# Mutational analysis of a minibinder designed against uroporphyrinogen-III synthase

The target was uroporphyrinogen-III synthase from Methanomassiliicoccales.

Target sequence: MKKVVAIIGPSERWMPLCREHRQLADFVCASPLRAEPNDDSNFSLFLIDMFSGRFDVLVATCPTAIEALVTMAKRRKMLDRAKEAMGRAELVVIGDRTAQSAQRHGLKVSSIAPESTTEALVQHLGSQARRGTVALLRSDQGSKRLVEDLKATGWKVEDVPVYSLLLDEGEDMQDIMERLDRGDIDALVFPTPAHTQAFLVQLEERSGEDEALSLLEGLTIAAMGQETRERLEAYGIEVNVVPEKAEPSALLRKLMGHLDV

Starting binder sequence: RRRRRRRRFFRRRFRDELRRLRRQARRFMRRLRRFIRQLRRDDDDDGEDLFFVHSLVVNFFKQFFRRRRRIIRRFRREFLD

The predicted pose of the binder on its target:
């Protein structure tokens, strides 16, 4: 009777929001990706550089980068010193969620770059009168173009992959795949291009390319924004729902309206 | 002949990986010496600073030797194959 909506994203972020709609649909969540902190010698080099005052600016591109940095600093029993050193530099974060993550951990945020596009960050740092060295605290999947564009504005750039995005083939994802095989899913929600790509890779590995597309026929497909929509459409999947704002609440509300519930 | 070519390839890769690892250690030591000089200028509580420097060194070389062991282990496996 109720529609079944599968969210291809982390349960911790999505399930609280899904509860607001539980009378209208059943929700299952699984992320095809997990973030693994890169606690390695590169992080050691970043730390000694930061403690030495090498960086004028630290950029955290997402909440996961903040969490990875804090996790690794805690494991090394250096969190208090790391926070002090970060306070001596200018901490720039991309977006309000990243700012909230930083503030939750007691990190002083110097500025919030508008929107989470690479062009906005380049413009933000490029508008500053002084130049120096910036460390990018981000995933190992970050665009090299961002590094090149920042260098073109006169910044020295240290690209610090504080976490890796790894495929996660856990039980929750297996459950979604089994539900797809049985026809027990009415809608799929894709929050990012990376989650979309990882899901499609896993589906193809399981079922083959032609069968993967067949399994998705007839389903309502929701994408968080145009970049995710474009990734799905490039694969041959028609997208039915895209919210006006790239926010989970807006996406879920529009999806519920589309499903006529 | 294939075995001989394969051994030369693995030896070169092994040497290159060890060189990269040694370069990382040299970079770390340069940065550490710079940091120690900065701490001496501040004339702060040297006891806590010394412990902190020791922790940085211990953490780095823990990862360094772990990585070195992996390289050697992989070389032994591939060389004997």

All structures and effects on binding described here, however plausible, were predicted by computation rather than measured.

## 1. F35Y+F60L

The first candidate, F35Y+F60L, was strongly disfavored by the calculation. In the starting binder, F35 in helix 1 lay against target I48 and F51, and F60 in helix 2 against target S41 and S44. The mutant could not be placed on the target with confidence, so its contacts were unknown. Tyrosine added a hydroxyl at a hydrophobic site and leucine replaced a flat ring with a smaller, branched group, and either could have been responsible. The starting design remained the parent.

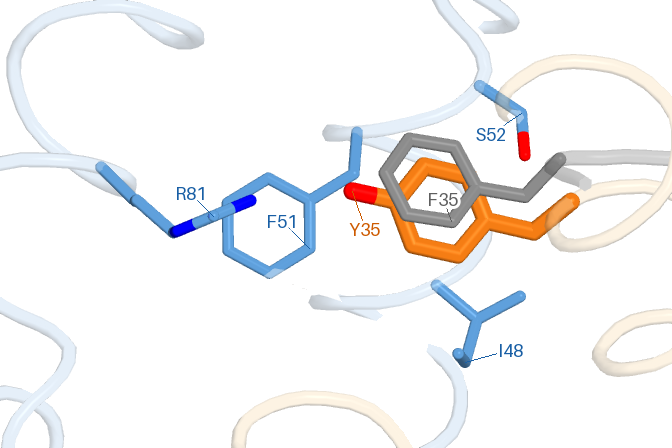
F35Y is shown with target I48, F51, S52 and R81, with the old side chain in gray, the new one in orange and target residues in blue. Throughout, dashed lines are the polar contacts of just the one model drawn; the discussion ignores those that don't recur across predictions.

## 2. Q38H

The calculation disfavored Q38H, and it was not kept. Binder Q38, in helix 1, had rested on target S52 and formed a hydrogen bond to its backbone, whereas histidine only grazed target F51 and S52. The rigid imidazole may have been less able than a flexible side chain to settle against this part of the target helix.

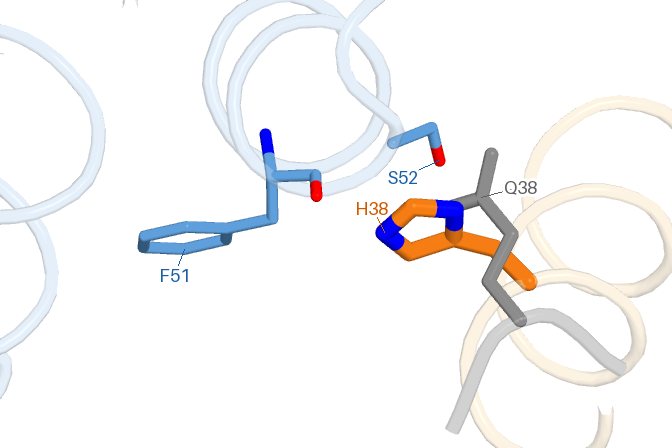
Q38H is shown beside target F51 and S52.

## 3. E48N+D49Q

E48N+D49Q was neither favored nor disfavored, leaving the parent in place. Both binder positions lay in helix 2 and faced target R81, with E48 forming a backbone hydrogen bond and D49 a salt bridge. The neutral amides that replaced them hardly reached the arginine. These polar interactions apparently contributed little overall, as can happen when water competes for charged groups.

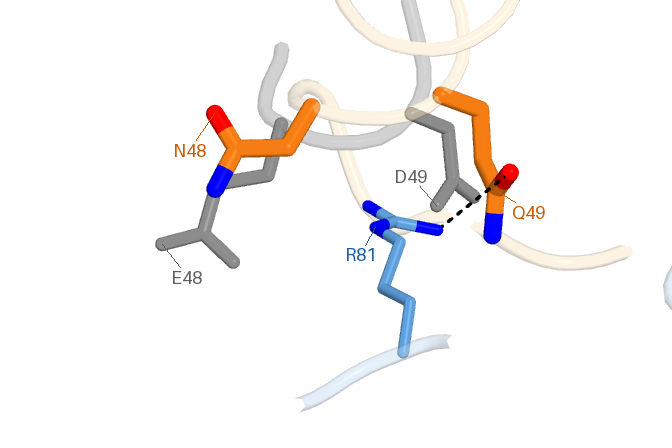
E48N+D49Q is shown with target R81.

## 4. Q63A

Q63A was favored by the calculation and became the new parent. Binder Q63, in helix 2, had touched target D40 and formed a hydrogen bond to the backbone of target D39. Alanine gave up that bond but sat against both D40 and S41, where a target loop led into a helix. A small side chain may have allowed a snugger fit here, and the high helix propensity of alanine could also have helped.

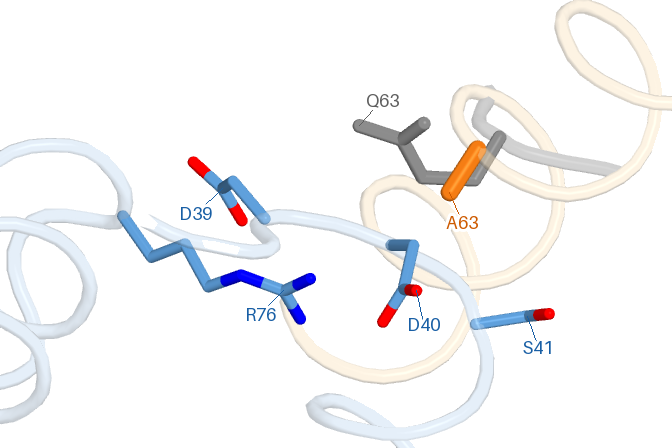
Q63A is shown among target D39, D40, S41 and R76.

## 5. E48T+L56M

The pair E48T+L56M was disfavored and was dropped. Threonine at binder position 48 lost the backbone hydrogen bond to target R81. Methionine at position 56, also in helix 2, kept the contacts of leucine with target F51 and M78 and additionally reached target I48.

Because loss of the R81 bond had been tolerated in candidate 3, it seemed an insufficient explanation. The greater flexibility of methionine or the poor helix propensity of β-branched threonine might have been costly, but the two mutations were not separated.

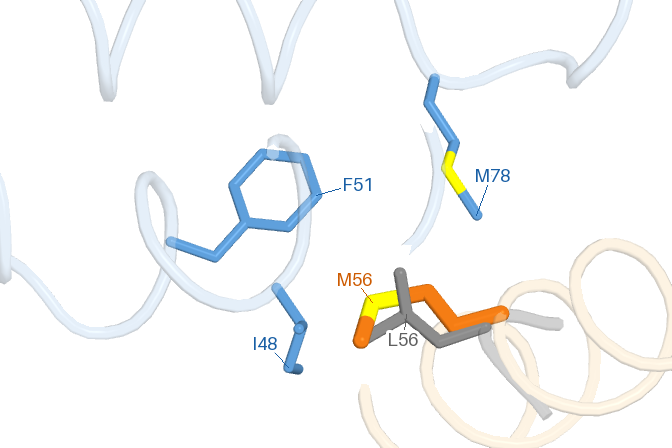
L56M is shown with target I48, F51 and M78.

## 6. N59Q+R67D

The calculation favored N59Q+R67D, and both helix 2 mutations were carried forward. Binder N59 had touched target R76, and the longer glutamine extended this contact to target M78. Binder R67 had no persistent partner on the target. Aspartate in its place lay against target D40 and formed hydrogen bonds to both the backbone and side chain of target S41.

A carboxylate is well suited to accepting hydrogen bonds near the start of a helix, which may have offset its proximity to the acidic D40. Both mutations added contacts, so neither could be credited alone.

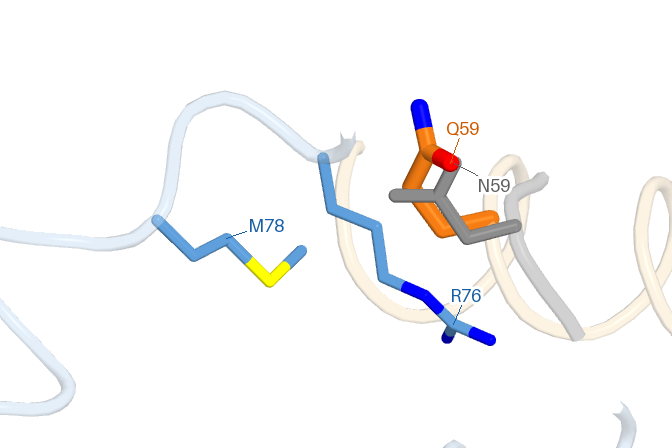
N59Q is shown next to target R76 and M78.

## 7. F28M+F35Y

F28M+F35Y was strongly disfavored by the calculation, and neither helix 1 mutation was retained. In the parent, binder F28 contacted target I48, whereas methionine lay along target S41, S44 and L45 instead. Tyrosine at position 35 still met target F51 and S52 but no longer I48. Binder R31 also shifted from target I48 to L45, while binder Q24 lost target L45 and binder F60 lost target S41.

The withdrawal of side chains from I48 suggested that covering this hydrophobic residue mattered. F35Y was common to this candidate and candidate 1, making its hydroxyl a suspect, although it was never tested alone.

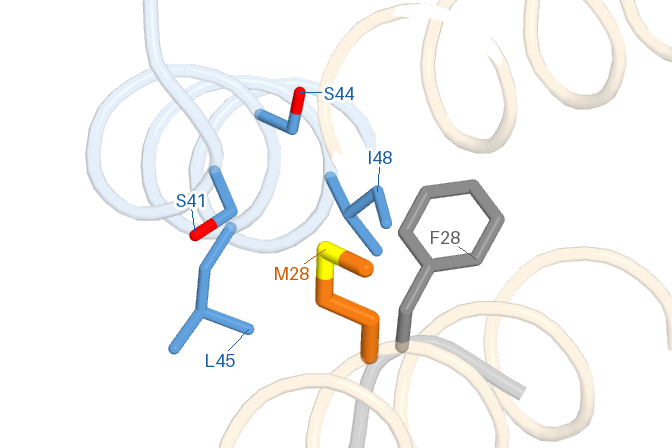
F28M is shown with target S41, S44, L45 and I48.

## 8. R31N

With R31N, the candidate was disfavored and the parent was retained. Binder R31, in helix 1, had leaned on target I48 and D49 and formed a salt bridge with the latter, despite lying near the positive charge of target R54. Asparagine kept the I48 contact and made a hydrogen bond to D49 in place of the salt bridge.

Other binder residues adjusted: R27 paired with target D49, L32 reached target I48 and R34 reached target S52. In helix 2, however, F60 lost target S41 and D67 no longer lay against target D40. The penalty may have reflected this wider rearrangement in this particular parent as much as the local change.

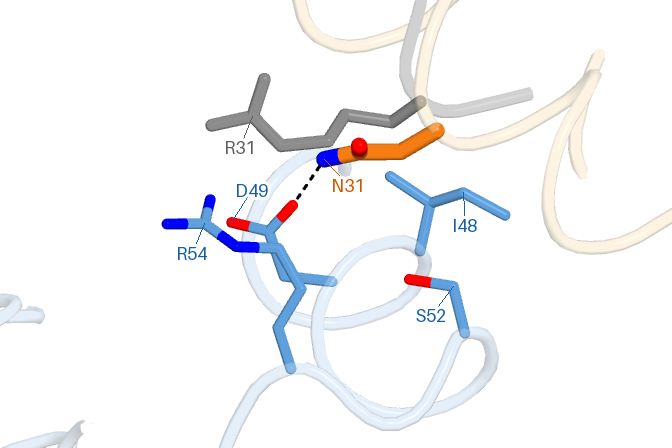
R31N is shown with target I48, D49, S52 and R54.

## 9. D49N

The calculation was indifferent to D49N, which was not adopted. Replacing the binder's helix 2 carboxylate with an amide of similar size removed the salt bridge to target R81 and left only a glancing contact. As a single mutation, it supported the inference from candidate 3 that this charge pair was dispensable.

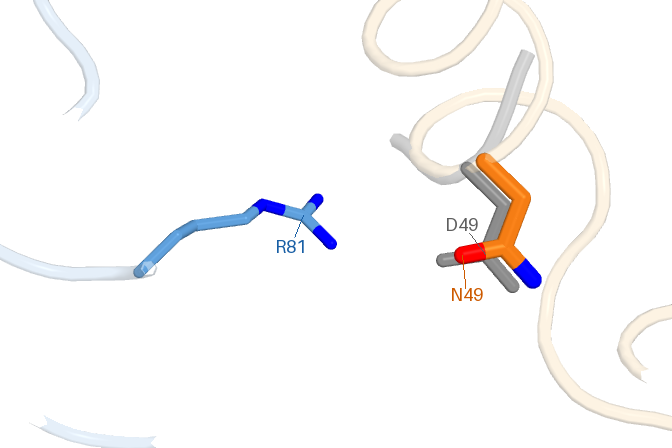
D49N of the binder is shown with target R81.

## 10. Q24S+Q38L

Q24S+Q38L made no appreciable difference to the calculation, and the parent stood. In helix 1, binder Q24 had formed a hydrogen bond to target S41 and touched target L45, but the short serine scarcely reached either. Leucine at position 38 stayed against target S52 without the hydrogen bond to its backbone.

Unless the mutations offset each other, neither hydrogen bond was essential. Comparison with Q38H suggested that staying in contact with S52 mattered more than bonding to it.

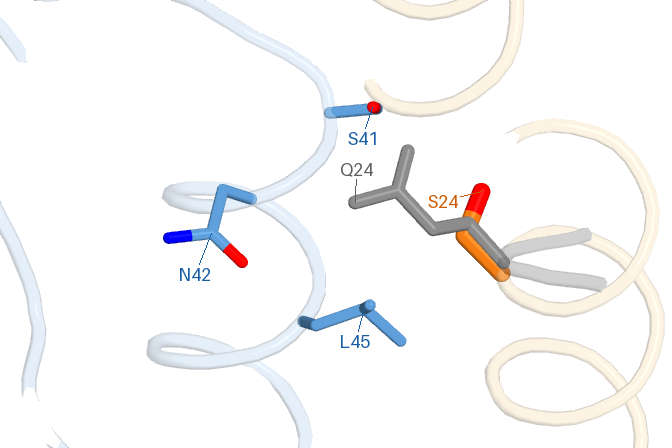
Q24S is shown with target S41, N42 and L45.

## 11. Q24T+R34D

Q24T+R34D was favored by the calculation and replaced the parent. Threonine at binder position 24 exchanged the hydrogen bond to target S41 for one to target N42 and sat against both S41 and L45. Its methyl group, which serine lacked, may have supplied useful nonpolar contact. Position 34, also in helix 1, had no lasting target contact as either arginine or aspartate.

Elsewhere, binder F28 gained contact with target S44, binder R31 with target R54 and binder L32 with target I48, while binder Q38 lost its hydrogen bond to the S52 backbone. Threonine offered the more direct explanation, but R34D could have acted indirectly by reducing the positive charge of an arginine-rich helix.

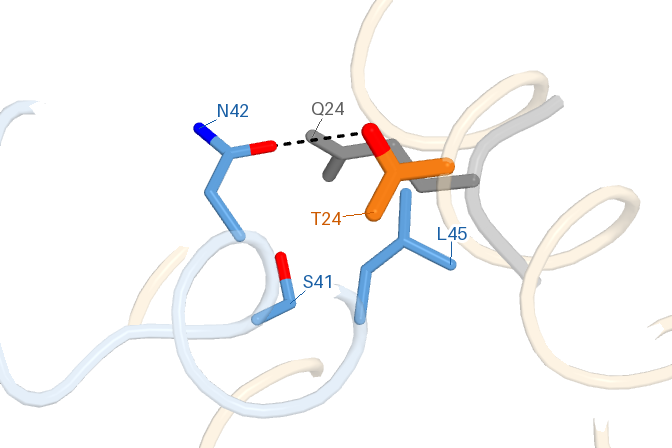
Q24T is shown with target S41, N42 and L45.

## 12. F64V+F65R

Neither favored nor disfavored, F64V+F65R was not carried forward. Binder position 64 in helix 2 only brushed target S41 as either phenylalanine or valine, and position 65 had no regular target contact before or after mutation. Binder F60 lost its contact with S41 without evident cost. The aromatic rings at 64 and 65 thus appeared to be peripheral to the interface.

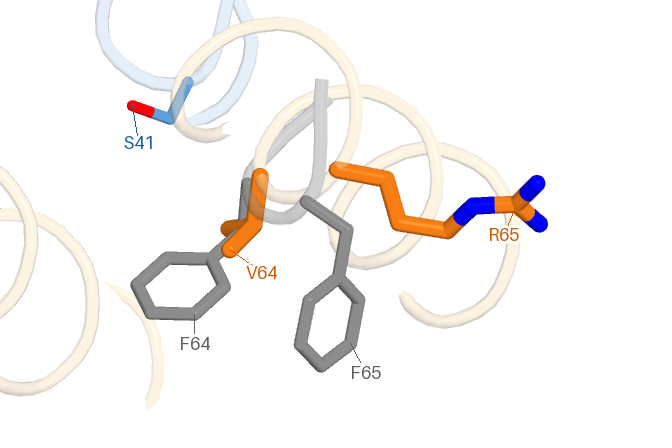
F64V+F65R is shown with target S41.

## 13. D44E+F60H

For D44E+F60H, the calculation showed no preference, so the parent was unchanged. Binder position 44 lay in a loop and did not engage the target with either acidic side chain. Histidine at position 60 in helix 2 kept the contact with target S44 but not that with S41. In helix 1, T24 lost its hydrogen bond to target N42, F28 lost target L45 and L32 lost target I48. The contacts did not explain why these losses carried no penalty.

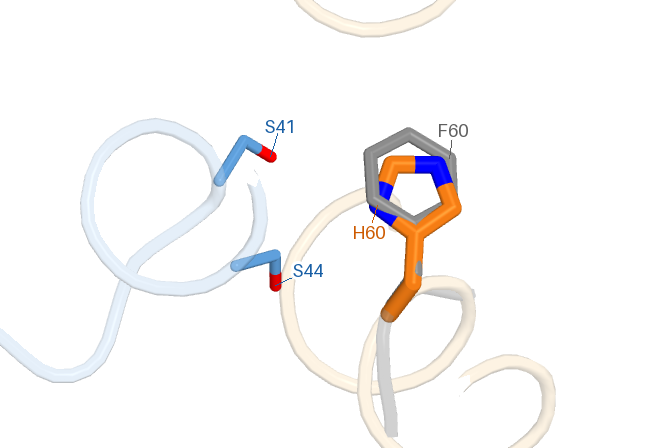
F60H is shown with target S41 and S44.

## 14. F60H

On its own, F60H was likewise neutral in the calculation and was not adopted. Histidine again rested on target S44 without reaching S41. Binder T24 lost its bond to target N42, binder L32 lost target I48 and binder A63 lost target S41. Because position 60 faced small, polar serines, an imidazole was plausibly an adequate substitute for the phenyl ring.

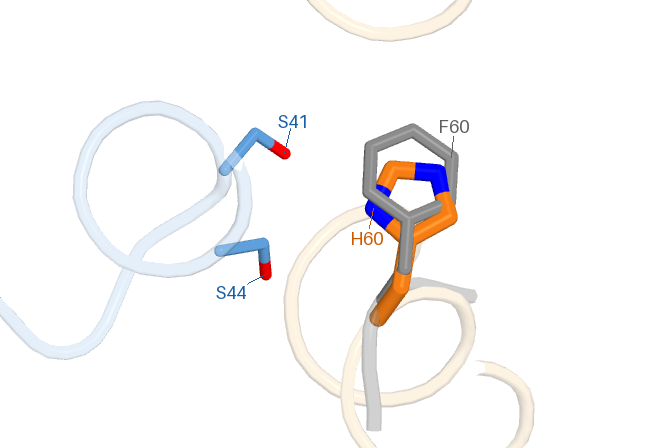
The single mutation F60H is shown beside target S41 and S44.

## 15. R31N+D49N

R31N+D49N was neither favored nor disfavored by the calculation, and the parent was kept. Asparagine at binder position 31 retained contact with target I48 and R54. It replaced the salt bridge to target D49 with hydrogen bonds to both D49 and R54, and removed the like-charge pairing with R54. Binder R27 again took up a salt bridge with target D49. In helix 2, the binder's D49N mutation gave up its salt bridge to target R81. Binder L32 also lost target I48, and binder Q59 lost target M78.

R31N had been disfavored in candidate 8, where it made no hydrogen bond to R54. That added bond may have compensated here, although both the parent and the accompanying mutation differed.

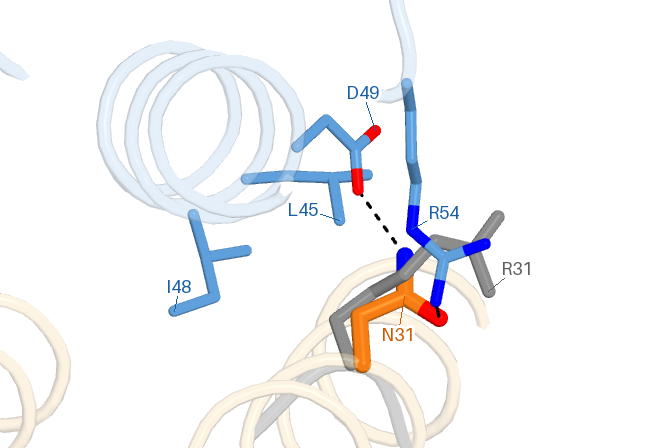
R31N is shown with target L45, I48, D49 and R54.

## 16. R37E

R37E left the calculated outcome essentially unchanged and was not retained. Neither arginine nor glutamate at this helix 1 position made sustained contact with the target. Reversing a charge away from the interface was therefore not, in itself, enough to improve the design.

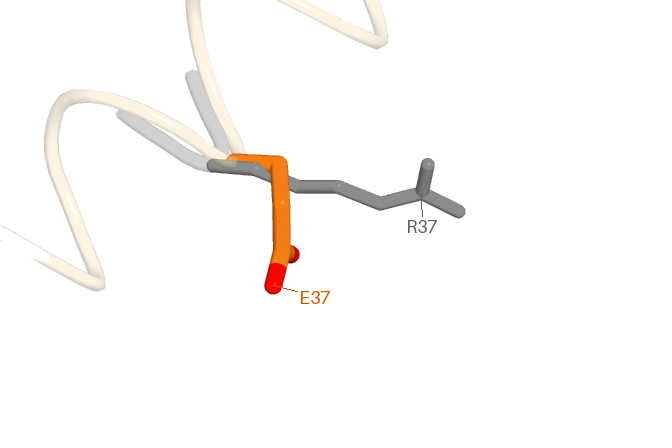
R37E is shown, with no target residue near enough to be drawn.

## 17. F64T+R66N

The calculation did not distinguish F64T+R66N from the parent, which was retained. Threonine at position 64 in helix 2 skimmed target S41, as phenylalanine had. Binder R66 had formed a hydrogen bond to the backbone of target D39 while lying near the like charge of target R76, and asparagine had neither interaction. Binder F60 also lost contact with target S41. Relief of the repulsion may have balanced the lost hydrogen bond.

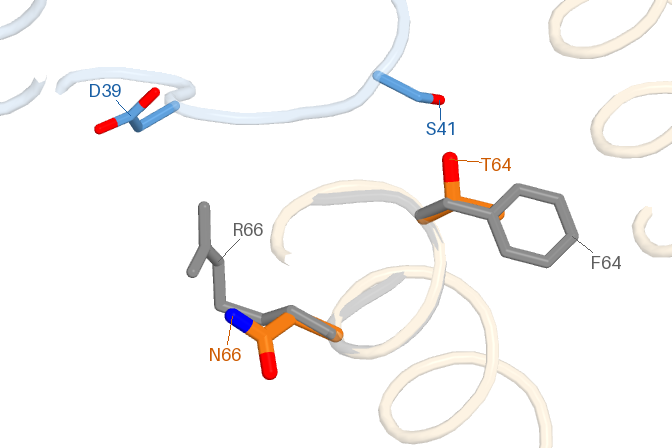
F64T+R66N is shown with target D39 and S41.

## Final design and predicted preferences of the target

The best design overall was candidate 11, which carried Q24T+R34D+N59Q+Q63A+R67D. It was strongly favored over the starting design, and its interface was predicted with confidence.

Final binder sequence: RRRRRRRRFFRRRFRDELRRLRRTARRFMRRLRDFIRQLRRDDDDDGEDLFFVHSLVVQFFKAFFRDRRRIIRRFRREFLD

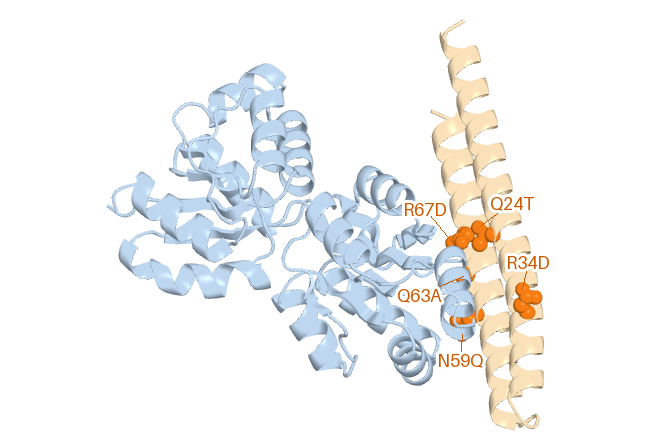
The final complex is shown with the target in pale blue, the binder in pale orange and the side chains that differed from the start as orange spheres.

The predictions favored hydrophobic coverage of target L45, I48, F51 and M78, supplied by binder F28, L32, F35, F52 and L56. Candidates with tyrosine at 35 or methionine at 28 or 56 were disfavored, always alongside another mutation, so keeping the original residues was the safer choice.

Around target D39 to N42, the predictions favored compact side chains: alanine at binder position 63 and, each as part of a pair, threonine at 24 and aspartate at 67 as hydrogen-bonding partners. The mutations accompanying these last two placed glutamine at 59, spanning target R76 and M78, and aspartate at 34, outside the interface. Position 60 accepted phenylalanine or histidine against target S44. Position 38 appeared to need a side chain that stayed against target S52, such as glutamine or leucine, with histidine best avoided. Arginine at 31, paired with target D49, was the more dependable option, since asparagine was tolerated in only one of its two settings.

The salt bridge to target R81 appeared optional, and the substitutions tried at binder positions 37, 44, 64, 65 and 66 made little difference. Overall, the calculation favored an intact hydrophobic core bordered by close-fitting residues, and a greater number of polar contacts did not by itself predict tighter binding.